Q: The target is a DNA-binding ferritin-like protein of the Dps family, from Nonomuraea. The binder is an antibody Fv with a heavy chain (HC) and a light chain (LC). How does the starting design sit?

Target sequence: MSIRDIIEGKRQWRAHVARVKALPPDYEIVYKEIQRYFFKVGPVGLSDGSLLTGILDFFEEGVAAGKGVLELIGDDVAAFADDLIKDSPTYAELYQESISGKPGTAQK

Starting design: VH: QVQLVQSGAEVKKPGSSVKVSCKASGGSSSGVVYSWVRQAPGQGLEWMGGIIARYGLANYAQKFQGRVTITADESTSTAYMELSSLRSEDTAVYYCARRPYFYSYSDYYRPVWGQGTLVTVSS VL: AIRMTQSPSSVSASVGDRVTITCRASQGNSNRLAWYQQKPGRAPKLLISTASTLQSGVPSRFSGGGSGRGFTLTISSLQLEDFATYYCQQFLRFSGTFGQGTKVEIK

Here is the predicted structure of the unmutated complex.
């Protein structure tokens, strides 16, 4: 890991944050709610940045189309967020499977 | 495994419109993007536009703005492209392509293409 | 809108040659770049996604590189079946702009 790699990573993060701050207030509030939710859940797609970047791209398209955030995603923000990750495992789930040796051992 | 089947070839007169369908079978019901790409004889691939089916959010190449309308019906898993005011230079094979809009862990970017629909515009 | 400039327009090459095709975006696309192979009368075939991710079933002689605005497709040792037209595509924000294509022909 070079100093050049560290500087580029910091620049990319700052650019991402600037895009979030440029969103209309309703979009920014919802984006941050979804981001906080994903950091708690830990979906595997979070680590490569594609999930958050995809949401930001989608929100920016909704803004360009003149839509309010709830007009775009519906009024159930949690349902929207869950739909985005429904096919993704979480880091906690992958860890449990790796130490248990038997996937699906928990029954209701 | 998603498969896309497009409607059959059409012969059209200048000034008319064409509507091509693209039906998906299999695959997830999560938000998807349908894209329309055409290729005139001996020419390259030309992106026309796309739609995020679940949200009805469409984006069009500037060249086709005002002449193309892309729609989707999630209940039938079908996308449509309608091109109006047809001219002879609109003669091409029209492809649809479909991908997940949001990237999952295992399916980052993997579009599926339809078989293509030949539209011939002749006097 | 992101413009994609692809070069060269054509390459005349022999079996075994190394071929490099370049694609430049008018602005950064967060590595949302794909490479396709197309043979006459067929739909495009995806080779590389996200600038460098080789697709299942694609020979390892194909590789993708680059970042930011400049991207490459390399065929390390050209085979007879590799004579085709190659396209880059950016897919940022669900747009899908293509480069103009590179025809790889037998010398």
């Amino acid at each position: 890991m070079s100093i050049r790699d560290i500087i580029e990573g910091k620049r990319q993060w700052r650019a991402h944050v600037a895009r979030v701050k440029a969103l209309p207030p309703d979009y920014e509030i919802v984006y941050k709610e979804i981001q906080r939710y994903f950091f708690k859940v830990g979906p595997v797609g979070l680590s490569d940045g594609s999930l958050l970047t995809g949401i930001l791209d989608f929100f920016e398209e909704g803004v360009a189309a003149g839509k309010g955030v709830l007009e775009l995603i519906g009024d159930d923000v949690a349902a929207f967020a869950d739909d985005l990750i429904k096919d993704s495992p979480t880091y906690a789930e992958l860890y449990q499977e790796s130490i248990s040796g038997k996937p699906g051992t928990a029954q209701k | 495994q998603v498969q896309l089947v497009q409607s059959g070839a059409e012969v059209k007169k200048p000034g008319s419109s064409v509507k091509v369908s693209c039906k998906a079978s299999g695959g997830s019901s999560s938000g998807v993007v349908y894209s329309w790409v055409r290729q005139a004889p001996g020419q390259g691939l030309e992106w026309m536009g796309g739609i995020i089916a679940r949200y009805g959010l469409a984006n069009y190449a500037q060249k086709f703005q005002g002449r193309v309308t892309i729609t989707a019906d999630e209940s039938t898993s079908t996308a449509y492209m309608e091109l109006s005011s047809l001219r002879s230079e609109d003669t091409a094979v029209y492809y649809c392509a479909r991908r997940p809009y949001f990237y999952s862990y295992s399916d980052y970017y993997r579009p599926v293409w339809g078989q293509g629909t030949l539209v011939t515009v002749s006097s | 809108a992101i413009r994609m400039t692809q070069s060269p327009s054509s390459v005349s090459a022999s079996v075994g040659d190394r071929v490099t095709i370049t694609c430049r975006a008018s602005q950064g696309n967060s590595n949302r770049l794909a490479w396709y192979q197309q043979k006459p009368g067929r739909a495009p075939k995806l080779l590389i996604s996200t600038a460098s991710t080789l697709q299942s079933g694609v020979p390892s002689r194909f590789s993708g590189g680059g970042s930011g605005r400049g991207f490459t497709l390399t065929i390390s040792s050209l085979q007879l079946e590799d004579f085709a037209t190659y396209y880059c595509q950016q897919f940022l924000r669900f747009s899908g702009t293509f480069g103009q294509g590179t025809k790889v022909e037998i010398k």

A: It is modelled on a mostly helical surface centred on target F58. From CDR-H2, HC I52, Y55 and L57 pack there, with Y55 also reaching target F80 and L57 reaching E61. From CDR-H3, HC Y101 packs on F58 and H-bonds to its backbone, while F102 covers G54, F58 and L84. Further out, HC R54 forms a salt bridge with target D83, and LC R93 forms one with E60. Residues are counted straight along each chain. Structures and outcomes alike are computed: each verdict is a forecast of how binding changes, not a measurement.

Q: The first round makes HC Y55F + LC R93F. What happens?

A: Predicted binding is strongly reduced, so the starting design remains the best design so far. Y55F removes only a hydroxyl from a ring that packs on target F58 and F80. R93F gives up the charge that pairs with E60. The variant's own contacts can't be read reliably, and the two effects can't be separated.

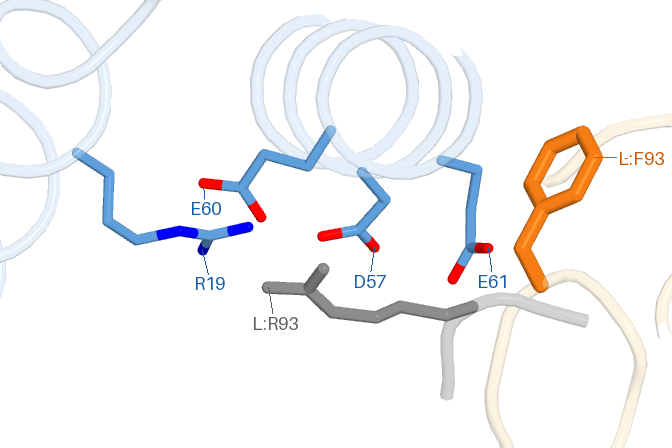
LC R93F laid onto the earlier pose, with the old side chain gray, the new one orange, and target R19, D57, E60 and E61 blue. Only one of the repeated predictions is pictured each time, with dashes for its possible hydrogen bonds; the discussion ignores those that don't recur across predictions.

Q: And HC Y105P + LC R93F, again on the starting design?

A: This is a much poorer predicted binder, and the start is kept. HC Y105, in CDR-H3, packs on target V44 at the edge of the site. Proline lacks that aromatic ring and may also stiffen the loop. LC R93F again drops the salt bridge with E60, but its share of the loss is unknown.

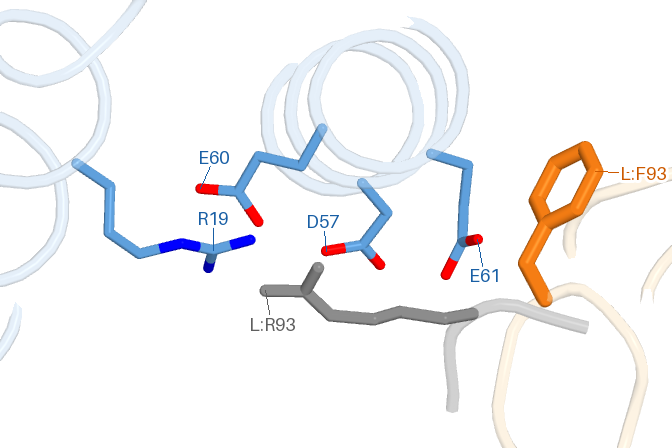
LC R93F laid onto the earlier pose, with target R19, D57, E60 and E61.

Q: What about HC Y55L + Y103L + Y105T + Y108S?

A: Predicted binding is reduced, and nothing is carried forward. Four tyrosines go at once: Y55 from target F58 and F80, Y103 from S50, Y105 from V44, and Y108 from a marginal touch on S50. The likeliest reason is lost aromatic surface, though no single position can be blamed.

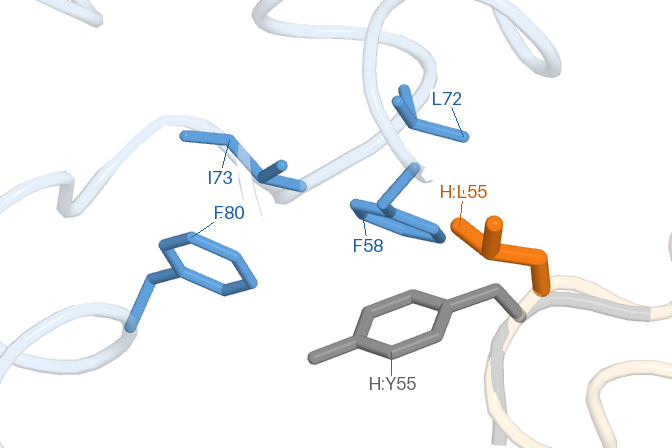
HC Y55L laid onto the earlier pose, with target F58, L72, I73 and F80.

Q: Next, HC R54S + LC L92N?

A: The pair is predicted to destabilize the complex, so the start stays in place. Serine at HC 54 cannot keep arginine's salt bridge with target D83, which may cost something. LC L92 has no steady target contact to lose. How the variant sits is too uncertain to say more.

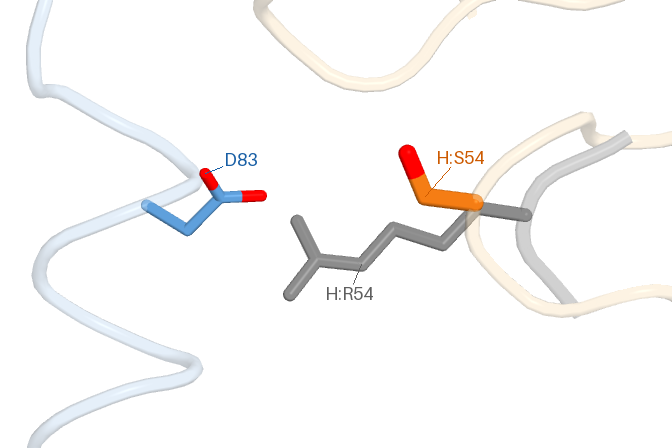
HC R54S beside target D83.

Q: Then HC Y55F + L57P + Y101S + F102L?

A: Predicted binding falls sharply, and the best design so far is unchanged. All four residues pack on target F58 in the starting design. Y101S removes a whole ring, and F102L swaps an aromatic face for a smaller aliphatic one. Thinner cover over F58 is a plausible cause, shared among the four.

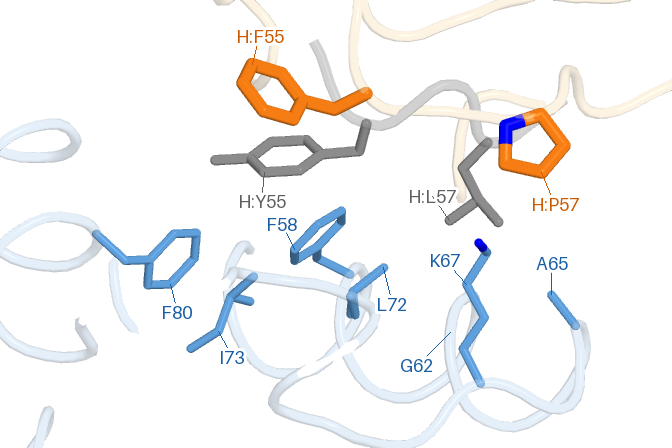
HC Y55F and L57P laid onto the earlier pose, with target F58, G62, A65, K67, L72, I73 and F80.

Q: How does HC S30Y + L57N + F102G + LC R93N do?

A: It is a far poorer predicted binder, and none of it is kept. F102G strips away the side chain that packs on target G54, F58 and L84, and L57N puts a polar group where a greasy one met F58 and E61. R93N loses the charge facing E60. S30, in CDR-H1, only grazes D83, K86 and D87, so the effect of S30Y is unclear.

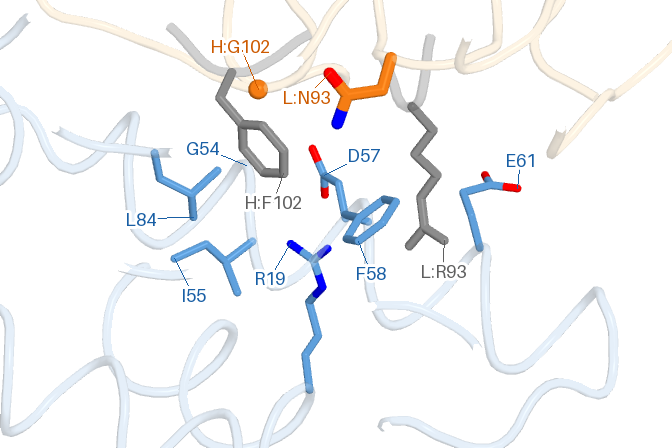
LC R93N and HC F102G laid onto the earlier pose, with target R19, G54, I55, D57, F58, E61 and L84.

Q: And HC S29D + Y101T + F102I + Y105H?

A: Predicted binding is greatly reduced, leaving the start as the best design so far. Y101T and F102I replace two aromatic rings on target F58 with smaller, non-aromatic side chains, which probably weakens the packing. Y105H alters the contact with V44, and S29D sits near K86, where S29 made only a faint touch.

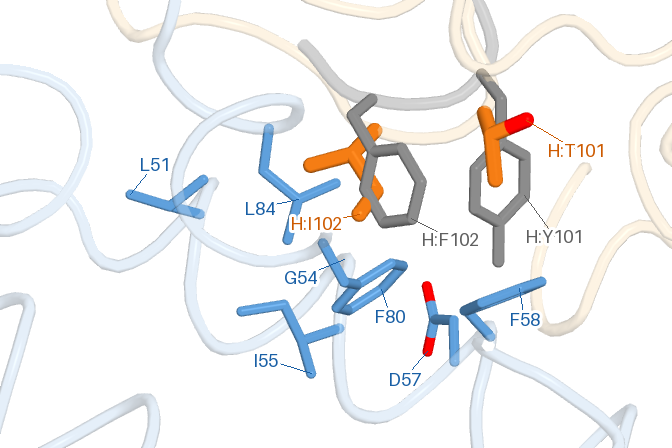
HC F102I and Y101T, with target L51, G54, I55, D57, F58, F80 and L84.

Q: What does HC L57W + F102L do?

A: The pair is predicted to destabilize the complex badly, so it is dropped. L57W adds bulk where leucine packs on target F58 and E61, while F102L takes aromatic surface away from G54, F58 and L84. Either mismatch in size could contribute.

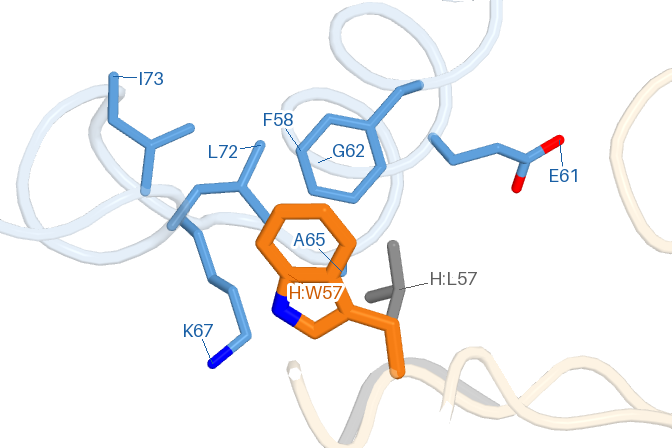
HC L57W laid onto the earlier pose, with target F58, E61, G62, A65, K67, L72 and I73.

Q: HC S30K + Y55M?

A: Predicted binding is reduced, and the start is retained. Y55M trades an aromatic ring on target F58 and F80 for a flexible chain, a likely loss. S30K brings a positive charge near D83 and D87 but also near K86, so its own effect could go either way.

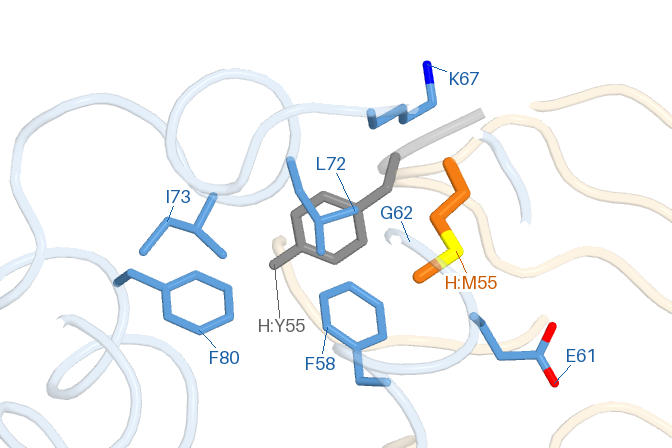
HC Y55M, with target F58, E61, G62, K67, L72, I73 and F80.

Q: Now HC R54W + L57N + Y101R + LC R93E?

A: This is a poorer predicted binder, and the best design so far stands. R93E puts a negative charge beside target D57, E60 and E61, where repulsion is expected. R54W also loses the salt bridge with D83, and L57N and Y101R put polar or charged groups against F58.

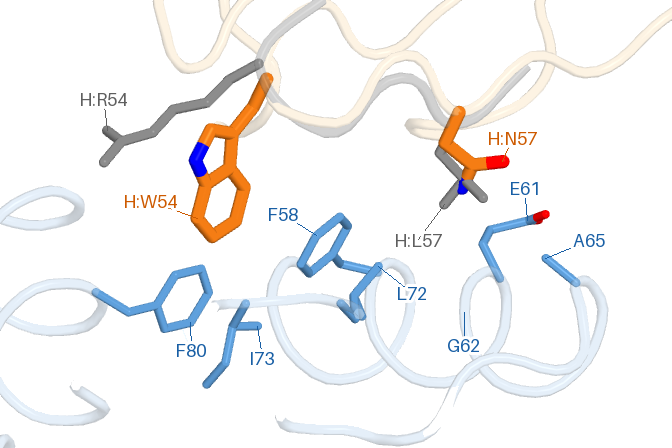
HC L57N and R54W laid onto the earlier pose, with target F58, E61, G62, A65, L72, I73 and F80.

Q: HC Y55F + L57Y + F102Y + Y108F keeps or adds rings throughout. What is its outcome?

A: Predicted binding is strongly reduced, so all four are dropped. Aromatic character alone is evidently not enough here. F102Y may bring a polar hydroxyl into the greasy contact with target G54, F58 and L84, but the uncertain pose leaves the cause open.

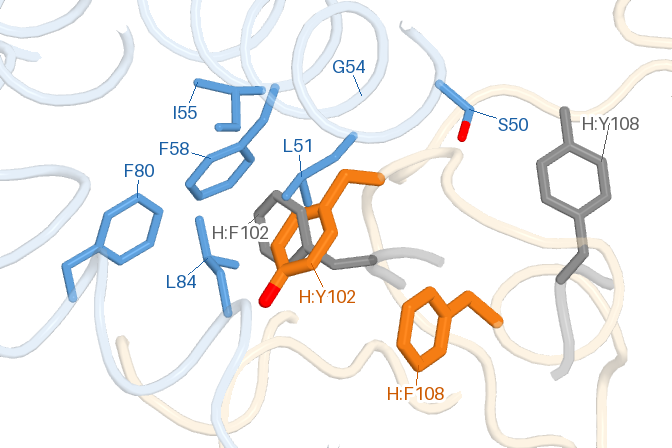
HC F102Y and Y108F, with target S50, L51, G54, I55, F58, F80 and L84.

Q: HC R54S + Y103Q + Y108R + LC R93F?

A: Predicted binding is improved, and all four mutations are carried forward. HC S54 swaps the salt bridge with target D83 for an H-bond. LC F93 leaves E60, packs on F58 and makes a backbone H-bond to E61. Q103 loses its touch on S50, and R108 only brushes S88 and P89. The pose also shifts: HC Y55 now H-bonds to the backbone of L72, G31 makes a backbone H-bond to D83, and L57 leaves F58 and E61. The new aromatic contact on F58 may help, but credit belongs to the set, since R54S and R93F each appear in earlier rounds with reduced predictions.

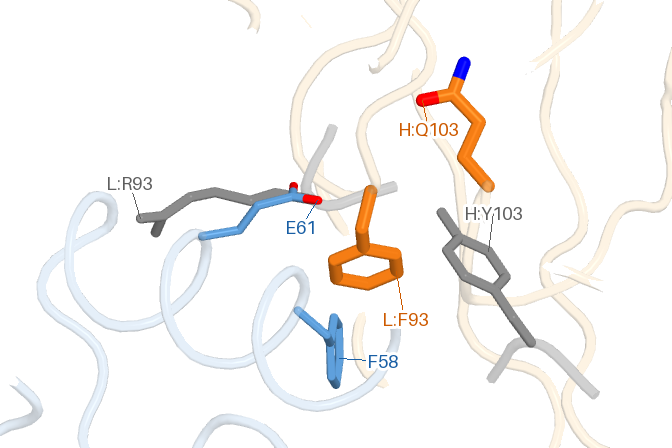
LC R93F and HC Y103Q, the old binder laid onto the new pose, with target F58 and E61.

Q: On that design, HC G31I + Y55F + R108E + LC F93G?

A: Predicted binding drops severely, and the previous round's design is kept. Phenylalanine at HC 55 has no hydroxyl to H-bond with the backbone of target L72, and LC F93G removes the ring packed on F58. Both losses are plausible causes. G31I and R108E add uncertainty of their own.

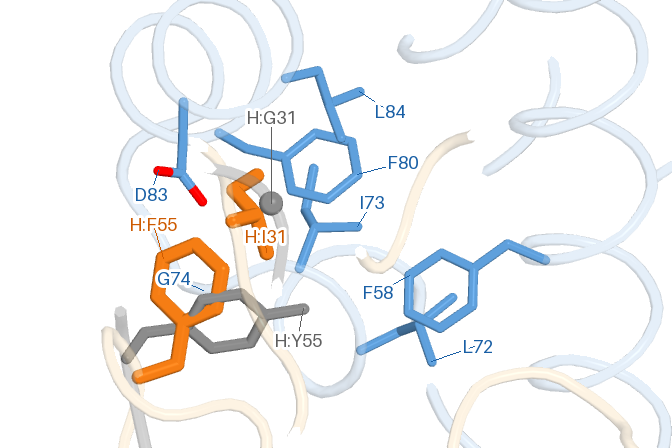
HC Y55F and G31I laid onto the earlier pose, with target F58, L72, I73, G74, F80, D83 and L84.

Q: HC I52R + S54N + Y101W + LC F93W?

A: This is a much poorer predicted binder, and none of it is carried forward. HC I52 gives up its packing on target F58, and R52 merely skims L72, F80 and D83. N54 loses the H-bond to D83. Both tryptophans pack on F58, yet the pose shifts and HC Y55 loses L72. Placing a charge where a greasy side chain packed is one likely cost.

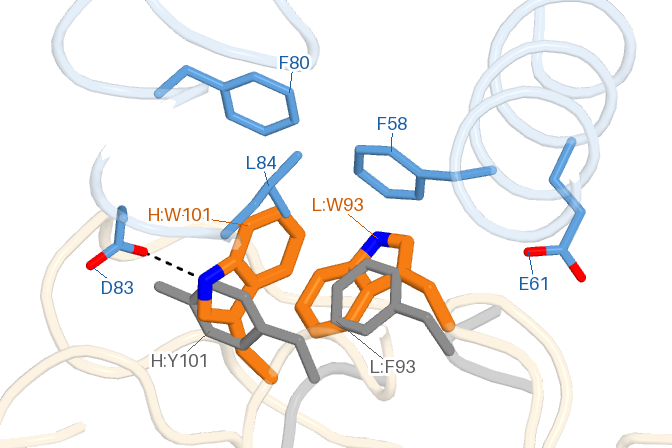
HC Y101W and LC F93W, the old binder laid onto the new pose, with target F58, E61, F80, D83 and L84.

Q: HC Y55F + S104L?

A: The pair is predicted to destabilize the complex strongly, so the best design so far is unchanged. Y55F again deletes the hydroxyl that H-bonds to the backbone of target L72, a likely part of the loss. S104 barely meets S50, so the contacts say little about S104L.

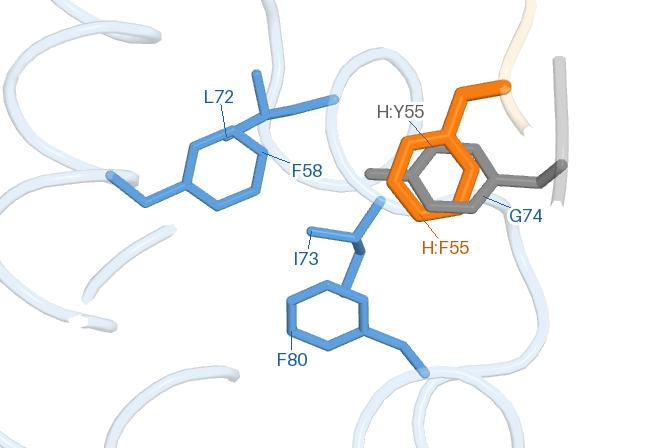
HC Y55F, with target F58, L72, I73, G74 and F80.

Q: HC R99Y + P100N, early in CDR-H3?

A: The complex is predicted to be stabilized, and both mutations are carried forward. Neither position has a steady target contact before or after, so any benefit must be indirect. As the pose shifts, HC Y101 trades its contacts with target F80 and D83 for packing on D57 and H-bonds to E61 and the backbone of F58. Why these two changes cause that isn't clear from the contacts.

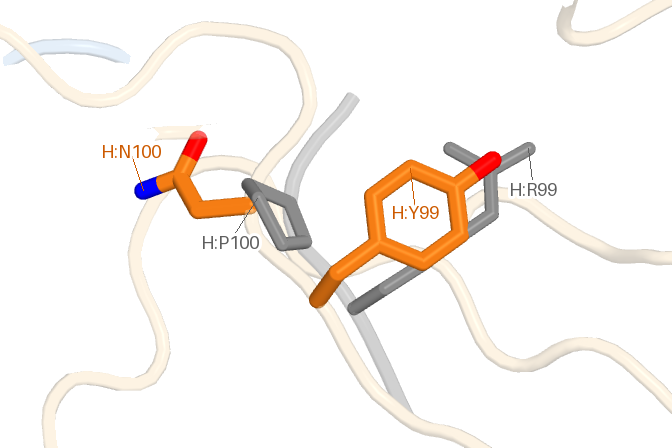
HC R99Y and P100N, with no target residue close enough to be drawn.

Q: On this newer design, HC Y55S + Y101F + Y109G + LC R32N?

A: Predicted binding is heavily reduced, and the design with Y99 and N100 is kept. Y55S loses the ring on target I73 and F80, Y101F loses the hydroxyl that H-bonds to E61 and the backbone of F58, and LC R32N loses a salt bridge with D57. Any of these may matter. HC Y109 has no steady target contact.

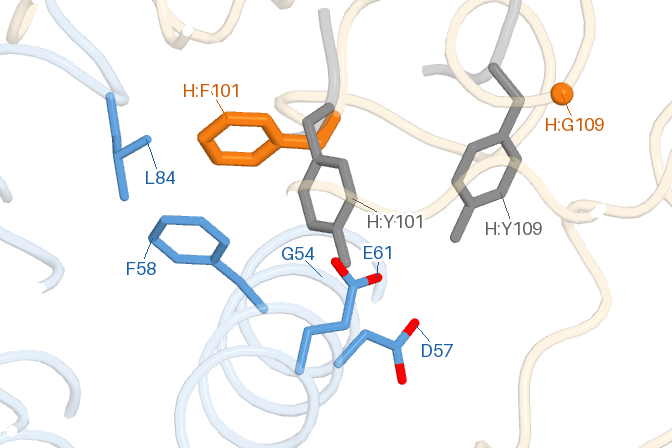
HC Y101F and Y109G, with target G54, D57, F58, E61 and L84.

Q: And HC Y55I + F102M?

A: Predicted binding is much reduced, so neither is kept. I55 only skims target L72 and I73, without tyrosine's H-bond to the L72 backbone or its packing on F80. M102 still packs on I55 and L84 and gains L51, but leaves G54, F58 and F80. Losing two aromatic rings is the likely reason.

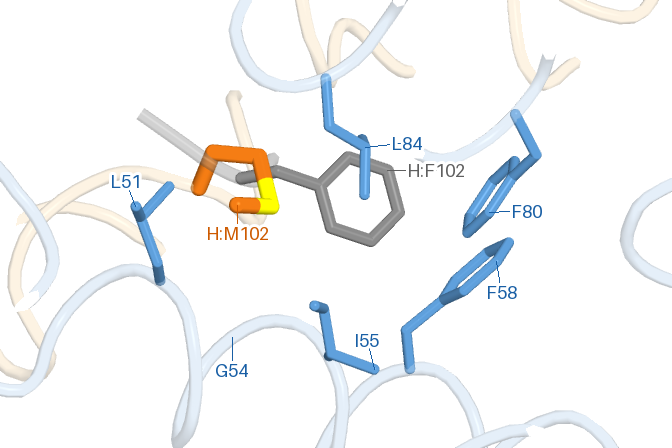
HC F102M, with target L51, G54, I55, F58, F80 and L84.

Q: Which design stands at the end?

A: The one carrying HC R54S, R99Y, P100N, Y103Q and Y108R with LC R93F. It is a far better predicted binder than the start, though its modelled interface is only moderately certain.

Final design: VH: QVQLVQSGAEVKKPGSSVKVSCKASGGSSSGVVYSWVRQAPGQGLEWMGGIIASYGLANYAQKFQGRVTITADESTSTAYMELSSLRSEDTAVYYCARYNYFQSYSDRYRPVWGQGTLVTVSS VL: AIRMTQSPSSVSASVGDRVTITCRASQGNSNRLAWYQQKPGRAPKLLISTASTLQSGVPSRFSGGGSGRGFTLTISSLQLEDFATYYCQQFLFFSGTFGQGTKVEIK

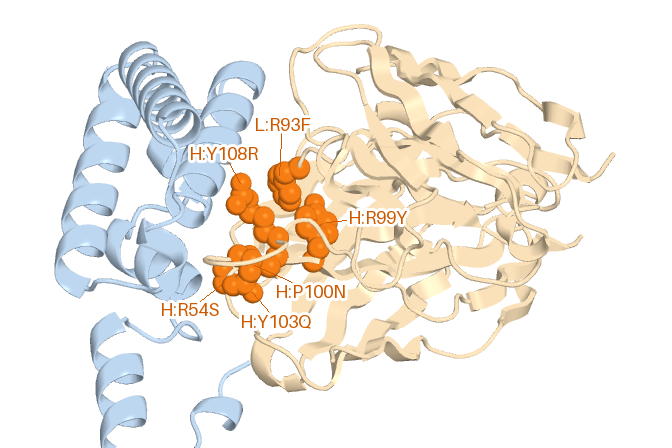
The whole final complex, target pale blue and binder pale orange, with side chains that differ from the start as orange spheres.

Q: So what does this target want from a binder?

A: The predictions favor aromatic cover over target F58 and its neighbours. HC F102 is best left as phenylalanine: leucine, isoleucine, methionine, glycine and tyrosine all appear only in rounds with reduced predictions. HC Y55 seems to need both its ring and its hydroxyl, since F, L, M, I and S all fare poorly. HC Y101 likewise has no favored substitute among S, T, R, W and F.

In CDR-H2, the predictions favor keeping I52 greasy and L57 as leucine, and they favor a small serine at HC 54 to H-bond with target D83. At LC 93, phenylalanine suits the final set but not two earlier pairings, while N, E, G and W bring no gain. Near the acidic D57, E60 and E61, added negative charge is best avoided, and LC R32 is worth keeping for its salt bridge with D57. The CDR-H1 serines are modelled H-bonding around D83, K86 and D87, which favors leaving them small and polar. HC 99 and 100 show that residues without target contacts may still matter.

Every round combines mutations, so these are leanings for each position, not isolated effects.